Student: The target is bacterial L-rhamnose mutarotase: MKRYCQTLELYNDSELIRAYVAEHQHVWPEIKAGIREVGILDMQIYIHEHTLFMIVDTVDEFDWIKDNERLAKLPRQAEWEAYMSRFQRSLPGQASHEKWKMMERIFKL

The starting nanobody, numbered sequentially along its chain, is: QLQLVESGGGLVQAGGSMRLSCAASRNIRGPLMGWHRQAPGKQRELVAKIAGRDAIYADSVKGRFTISRDNTKNTVYLQMNSLKVEDTAVYYCAALPLYSPSDYWGQGTQVTVSS

Folding the sequences together gives this model.
């Protein structure tokens, strides 16, 4: 099992934050199915103020770049990503890898 | 049916100023509004967007353009100062409502900057 931790900033607006949280209570079934198909075993998203923290657990053979590229081509994934991008803080021309930042583990018991 | 109507475009001399307006036909549920532009033969590009109280600008217009919003009038403005010939384009207003993946676009207004 591999674990990836990432962070992302939402726009600091209470209505946008509430809508983002609400959409994640009813994630489209196609999105969840695609996530499982590419070897993601579990995915949790936490929020503090307007900062997200995501934990992703995967199968041992998972390749973060190649398997996420495959995920992006599955049904409704591009539509969901475009929809989510309205909530996610970005500068014009910012690539999606610049939005989600991979985090380094600094301690493990 | 939400409709967005742009106004204020036209011909302006380089170095001049112009203000575009975008009126929504009803209250837009959500704080995300923006302006895009498309020059002949080019792809549509973001010019400015407002997300709640945040305003975000393309590098090419930063310091010259200002986006603002009047929620009491359901209207978004684009103040364009120090205009350049390369600002010539059709300018489109966009709204991205909450709880809907669909975007709304206006018909566009022509801005032509002459030297």
């Amino acid at each position: 099992m591999k674990r990836y931790c990432q962070t992302l900033e939402l726009y600091n607006d209470s209505e946008l934050i509430r809508a983002y949280v609400a959409e994640h209570q009813h994630v489209w079934p196609e999105i969840k199915a695609g996530i499982r198909e590419v070897g993601i075993l579990d995915m949790q998203i936490y929020i503090h103020e307007h900062t997200l923290f995501m934990i992703v657990d995967t199968v041992d053979e998972f390749d973060w770049i190649k398997d996420n590229e495959r995920l992006a081509k599955l049904p409704r994934q591009a539509e969901w990503e475009a929809y989510m991008s309205r909530f996610q803080r970005s500068l014009p021309g910012q690539a999606s890898h610049e939005k989600w930042k991979m985090m380094e583990r600094i301690f493990k018991l | 049916q939400l409709q967005l109507v742009e106004s204020g475009g036209g011909l302006v001399q380089a170095g001049g100023s112009m203000r575009l307006s975008c009126a929504a036909s009803r209250n837009i549920r959500g704080p995300l509004m923006g302006w895009h532009r498309q020059a002949p033969g080019k792809q549509r590009e973001l010019v400015a967007k407002i997300a709640g109280r945040d305003a975000i600008y393309a590098d090419s217009v930063k310091g010259r353009f200002t986006i603002s919003r009047d929620n009491t009038k359901n209207t978004v403005y684009l103040q364009m100062n120090s205009l350049k010939v390369e600002d010539t384009a059709v300018y489109y207003c966009a709204a991205l409502p909450l709880y809907s993946p669909s975007d709304y676009w206006g018909q566009g207004t022509q801005v032509t900057v002459s030297s």

Tutor: All structures and binding effects here are computed by a model rather than measured.

Student: Does changing the binder's isoleucine 56 to threonine make the association less stable?

Tutor: No, predicted stability is about the same, so the starting design remains the parent. Ile56, in CDR2, rests against target Tyr11, Leu91 and Pro92. The smaller threonine cannot be placed reliably, but isoleucine's full bulk seems dispensable.

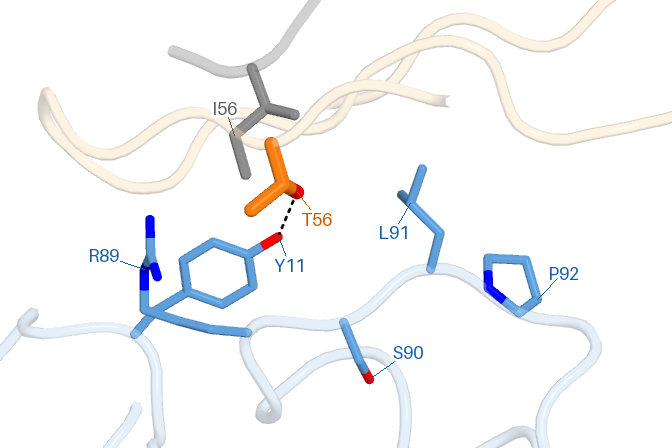
Isoleucine 56 to threonine near target Tyr11, Leu91 and Pro92, with the old side chain gray, the new orange and target residues blue. The close-ups each come from a single predicted structure, whose polar contacts are dashed; the text follows the consensus of the predictions, so the two can differ.

Student: Do leucine 32 to tyrosine, alanine 51 to glutamate and aspartate 103 to phenylalanine improve recognition?

Tutor: No, predicted recognition worsens. In the parent, Ala51 touches target Tyr11, while Leu32 packs against target Arg86 and Asp103 forms a salt bridge with it. The variant's pose is uncertain, though phenylalanine cannot keep that bridge.

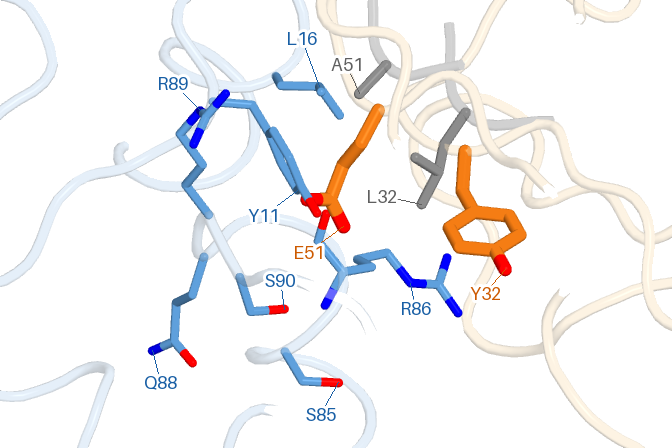
Alanine 51 to glutamate and leucine 32 to tyrosine, overlaid on the parent's pose near target Tyr11 and Arg86.

Student: Should I expect leucine 32 to phenylalanine, glycine 52 to glutamate and serine 102 to arginine to leave binding intact, or change it?

Tutor: Expect a change for the worse. The parent's Gly52 grazes target Asp13, and its Ser102 grazes target Arg86. Both replacements could bring like charges together, although the new contacts are unresolved.

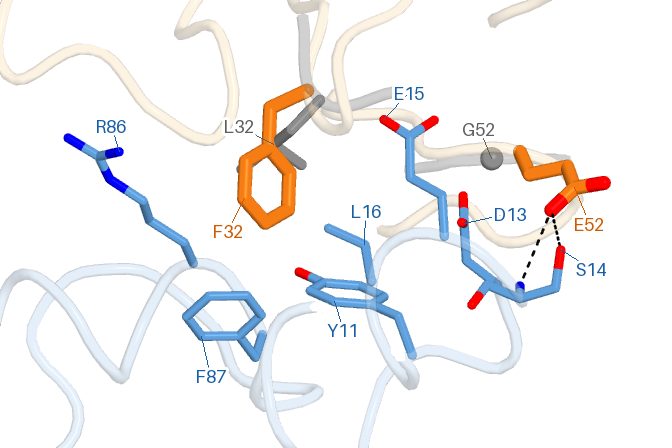
Leucine 32 to phenylalanine and glycine 52 to glutamate, with target Tyr11, Asp13 and Arg86.

Student: Suppose someone changes glycine 52 to arginine, aspartate 54 to serine and leucine 98 to aspartate. Is that an upgrade?

Tutor: No, a predicted downgrade, with no dependable pose. Serine cannot retain Asp54's salt bridge to target Arg89. Binder Leu98 lies against target Glu15, Leu16 and Ala19, where aspartate would probably sacrifice hydrophobic packing and repel the glutamate.

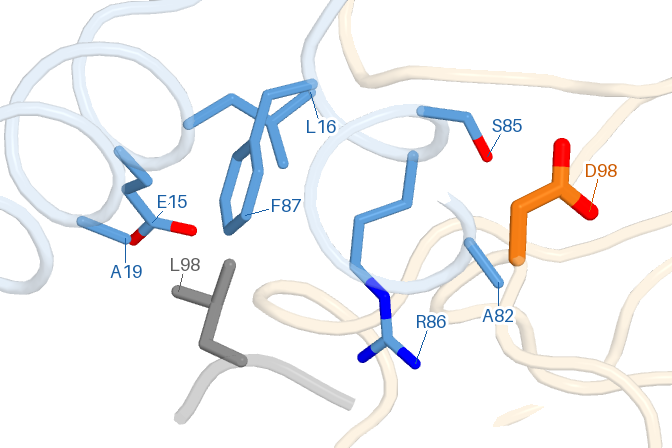
Leucine 98 to aspartate, overlaid on the parent's pose beside target Glu15, Leu16 and Ala19.

Student: Are isoleucine 28 to phenylalanine, proline 97 to aspartate and tyrosine 99 to phenylalanine neutral for binding?

Tutor: Yes, neutral in the prediction, and the parent stays. Its Ile28 has no steady target contact, while Pro97 and Tyr99 make backbone hydrogen bonds to target Arg86 and Tyr83, respectively. Such bonds can survive side-chain edits, though this variant's geometry is unclear.

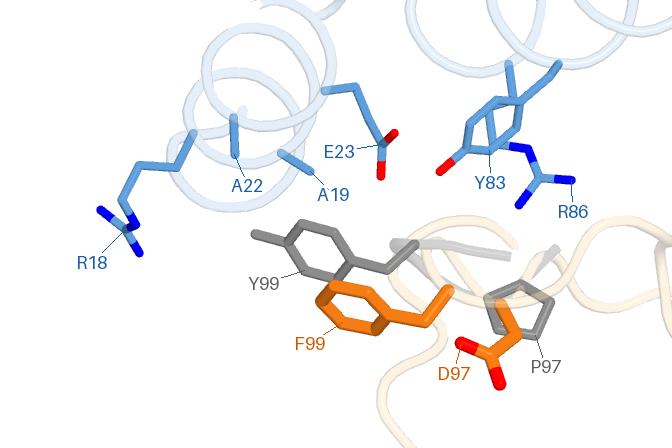
Tyrosine 99 to phenylalanine and proline 97 to aspartate, overlaid on the parent's pose near target Ala19, Tyr83 and Arg86.

Student: Does serine 100 to asparagine make the association less stable?

Tutor: No, computed stability is similar, and the edit is not kept. Ser100, in CDR3, also bonds to target Tyr83 and Arg86 through its backbone. Asparagine might do likewise, but its placement is uncertain.

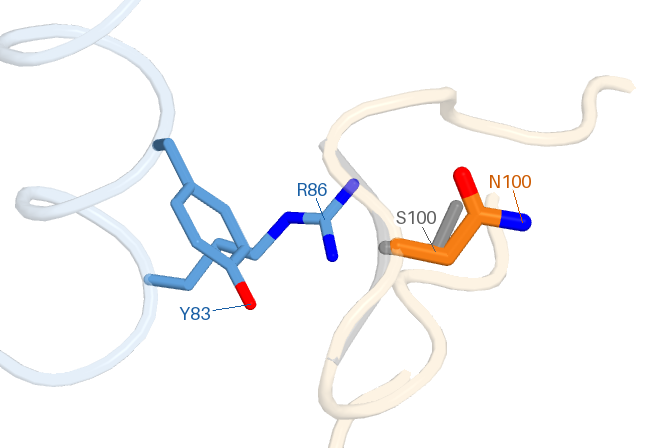
Serine 100 to asparagine beside target Tyr83 and Arg86.

Student: Do isoleucine 56 to phenylalanine, proline 97 to arginine and leucine 98 to aspartate confer improved recognition?

Tutor: No, modelled recognition worsens. Aspartate again replaces a well-packed leucine, and binder Arg97 might repel target Arg86. With three edits and no trustworthy pose, the cause stays open.

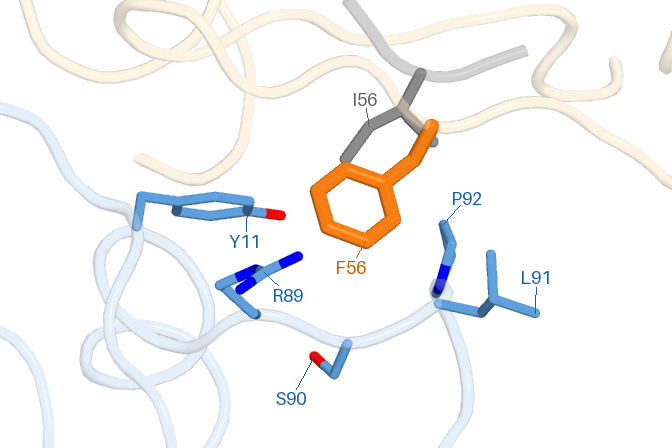
Isoleucine 56 to phenylalanine near target Tyr11, Leu91 and Pro92.

Student: Does leucine 96 to tryptophan leave binding intact, or change it?

Tutor: It changes predicted binding for the better, and this variant becomes the parent. Both residues pack from CDR3 against target Arg86, but tryptophan's broad ring may suit arginine better through a cation–π interaction. Elsewhere, binder Asp54 gains a hydrogen bond to target Asn12's backbone, and binder Ala55's backbone gains one to target Arg89.

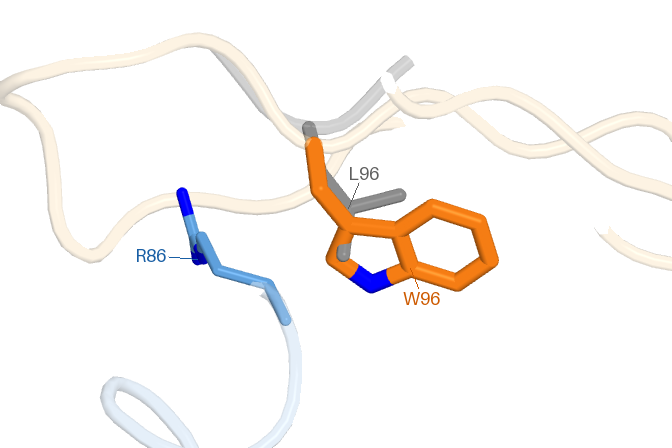
Leucine 96 to tryptophan beside target Arg86.

Student: Would serine 100 to tyrosine be an upgrade?

Tutor: No, the prediction is more of a wash, so serine stays. The backbone bond to target Arg86 persists, which may explain the tolerance, although binder Pro101 loses its packing against target Tyr83.

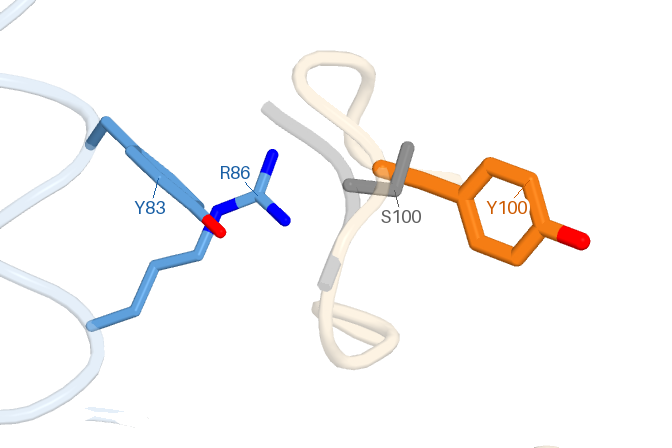
Serine 100 to tyrosine beside target Tyr83 and Arg86.

Student: Are proline 31 to threonine, tyrosine 57 to lysine and serine 102 to aspartate neutral together?

Tutor: No, they are predicted to be beneficial, and all three carry forward. Binder positions 31 and 57 make no steady target contact before or after. Asp102 keeps the backbone bond to target Arg86 and may complement its charge. Binder Leu98 also gains packing against target Phe87, and binder Tyr99 regains its backbone bond to target Tyr83. No single edit can take the credit.

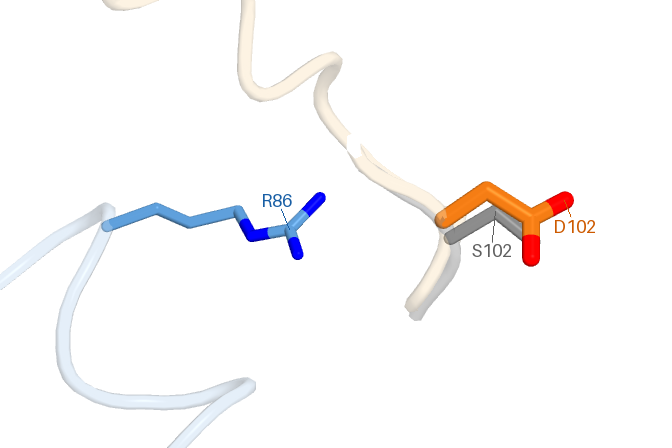
Serine 102 to aspartate beside target Arg86.

Student: Do arginine 53 to aspartate, tryptophan 96 to threonine and proline 97 to glutamate destabilize the association?

Tutor: Yes, it is predicted to become less stable. Binder Asp53 only brushes target Asn12. Thr96 and Glu97 still contact target Arg86, but binder Leu98 loses target Glu15 and Leu16. Removing tryptophan's ring and proline's rigidity may unsettle CDR3.

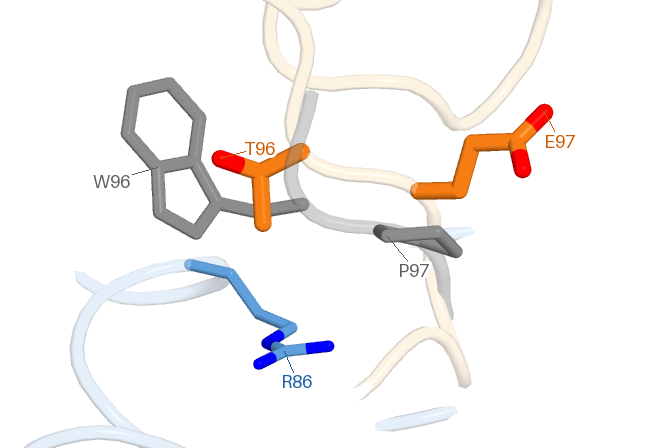
Proline 97 to glutamate and tryptophan 96 to threonine beside target Arg86.

Student: Do arginine 29 to lysine, glycine 52 to lysine and alanine 55 to serine improve recognition?

Tutor: No, predicted recognition is far worse. Lys52 gains a backbone bond to target Asp13, and Ser55 keeps one to target Arg89. However, Lys29 lacks arginine's packing against target Glu15, and CDR3 loses contacts with target Phe87 and Tyr83, suggesting a disturbance across several loops.

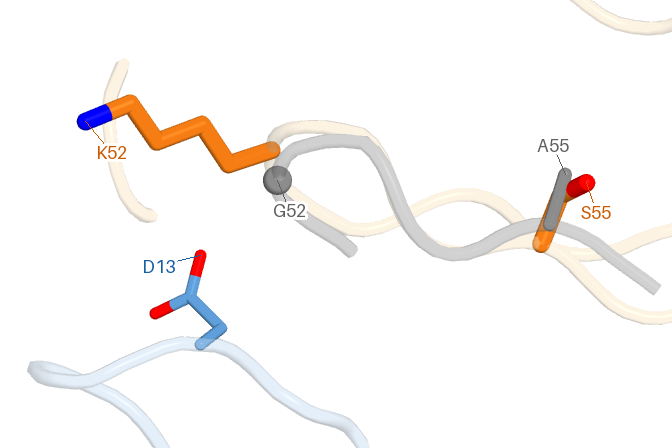
Alanine 55 to serine and glycine 52 to lysine, with target Asp13.

Student: Should alanine 51 to glycine, glycine 52 to aspartate and leucine 98 to asparagine leave binding intact, or change it?

Tutor: Expect a large change for the worse. No reliable pose emerges, but the edits remove Ala51's methyl beside target Tyr11, add an acid near target Asp13 and replace the leucine lying against target Leu16 and Phe87. Any could contribute.

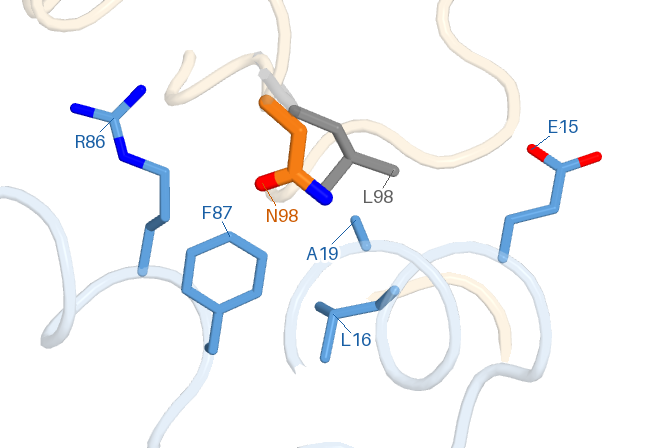
Leucine 98 to asparagine, overlaid on the parent's pose near target Leu16, Ala19 and Phe87.

Student: Suppose we change glycine 30 to alanine and glycine 52 to glutamate. Is that an upgrade?

Tutor: No, a steep predicted downgrade. Gly30 skims target Asp13, Glu15 and Leu16, whereas alanine skims only Glu15. Glu52 gains a backbone bond to target Asp13, but binder Arg29, Leu98 and Tyr99 lose contacts with target Glu15, Ala19 and Tyr83, respectively. The close fit may need one or both glycines.

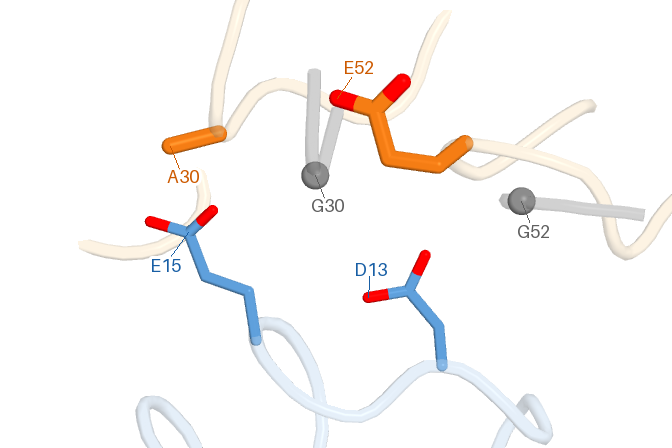
Glycine 30 to alanine and glycine 52 to glutamate near target Asp13 and Glu15.

Student: Is glycine 52 to arginine neutral on its own?

Tutor: No, it is predicted to be detrimental. Arg52 packs against target Asp13 and makes a backbone bond to it, yet binder Arg29 loses target Glu15 and binder Leu98 loses target Phe87. Variants with either charge here fare worse, so glycine's small size or flexibility probably matters more than charge.

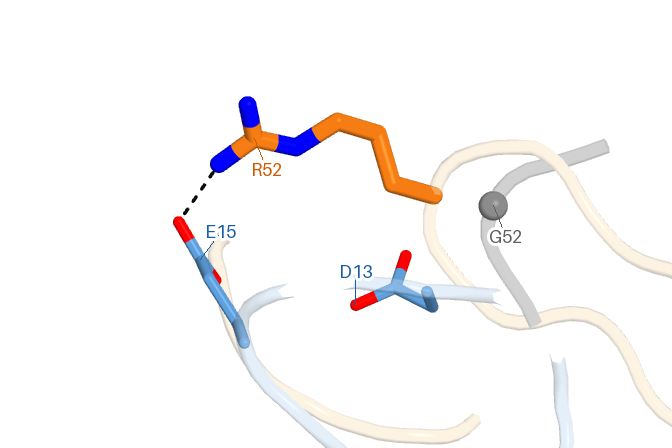
Glycine 52 to arginine near target Asp13 and Glu15.

Student: Do arginine 53 to serine, isoleucine 56 to valine and tryptophan 96 to histidine make the association less stable?

Tutor: No, modelled stability is about the same, and the parent stays. Binder position 53 still lacks steady contact, while position 56 trades target Arg89 for Leu91 and Pro92. His96 keeps a ring against target Arg86, and binder Asp103 regains its salt bridge there, perhaps offsetting the smaller ring.

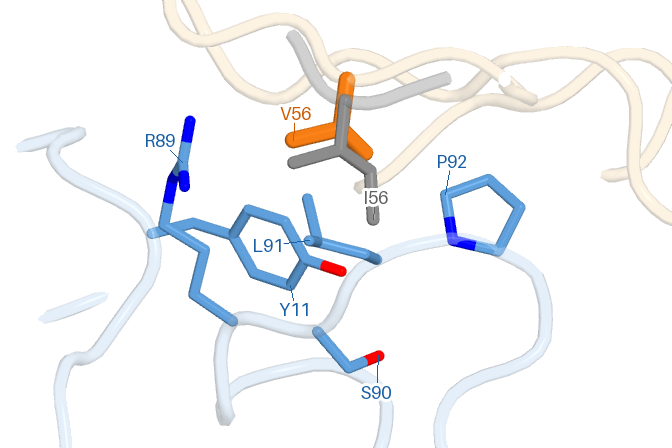
Isoleucine 56 to valine near target Arg89, Leu91 and Pro92.

Student: Do threonine 31 to phenylalanine and arginine 53 to aspartate confer improved recognition?

Tutor: Yes, predicted recognition improves, and both are kept. Neither position steadily touches the target before or after, so direct contacts do not explain it. The effect may be indirect: binder Lys49 gains hydrogen bonds to target Tyr11 and the Ser90 backbone, while binder Ala55 loses its bond to target Arg89.

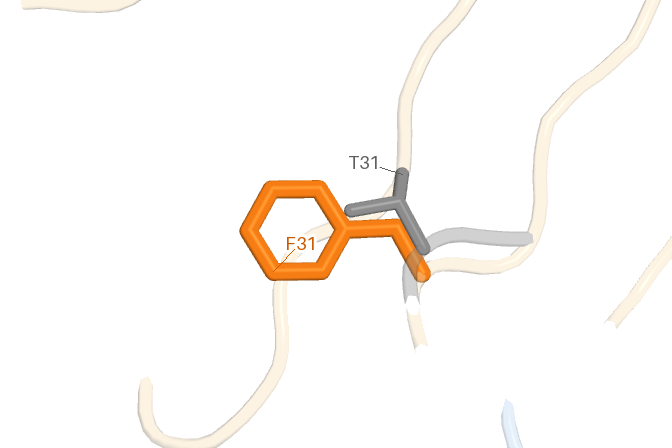
Threonine 31 to phenylalanine, with no target residue near enough to draw.

Student: Which design is best overall?

Tutor: That variant, carrying Phe31, Asp53, Lys57, Trp96 and Asp102. It is predicted to bind far better than the start, with moderate confidence in its interface: QLQLVESGGGLVQAGGSMRLSCAASRNIRGFLMGWHRQAPGKQRELVAKIAGDDAIKADSVKGRFTISRDNTKNTVYLQMNSLKVEDTAVYYCAAWPLYSPDDYWGQGTQVTVSS

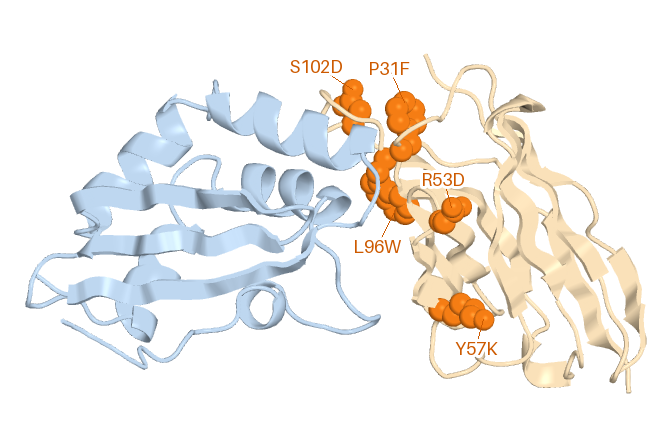
The final complex, with the target pale blue, the binder pale orange and side chains that differ from the start as orange spheres.

Student: What does this target want from a binder?

Tutor: The predictions favor a CDR3 that surrounds target Arg86 with backbone hydrogen bonds from positions 97 and 100 to 102, plus an aromatic ring at 96. They favor hydrophobic Leu98 against target Leu16, Ala19 and Phe87. In CDR2, Lys49 bonds to target Tyr11 and Ser90, small Ala51 fits against that tyrosine, and acidic Asp54 pairs with target Arg89. In CDR1, Arg29 rests against target Glu15.

Binder position 100 tolerates varied side chains, and 56 accepts smaller ones. The predictions argue against replacing Gly52 with a charged residue, even one that gains contacts. They also disfavor polar residues at 98, although those appear only alongside other edits.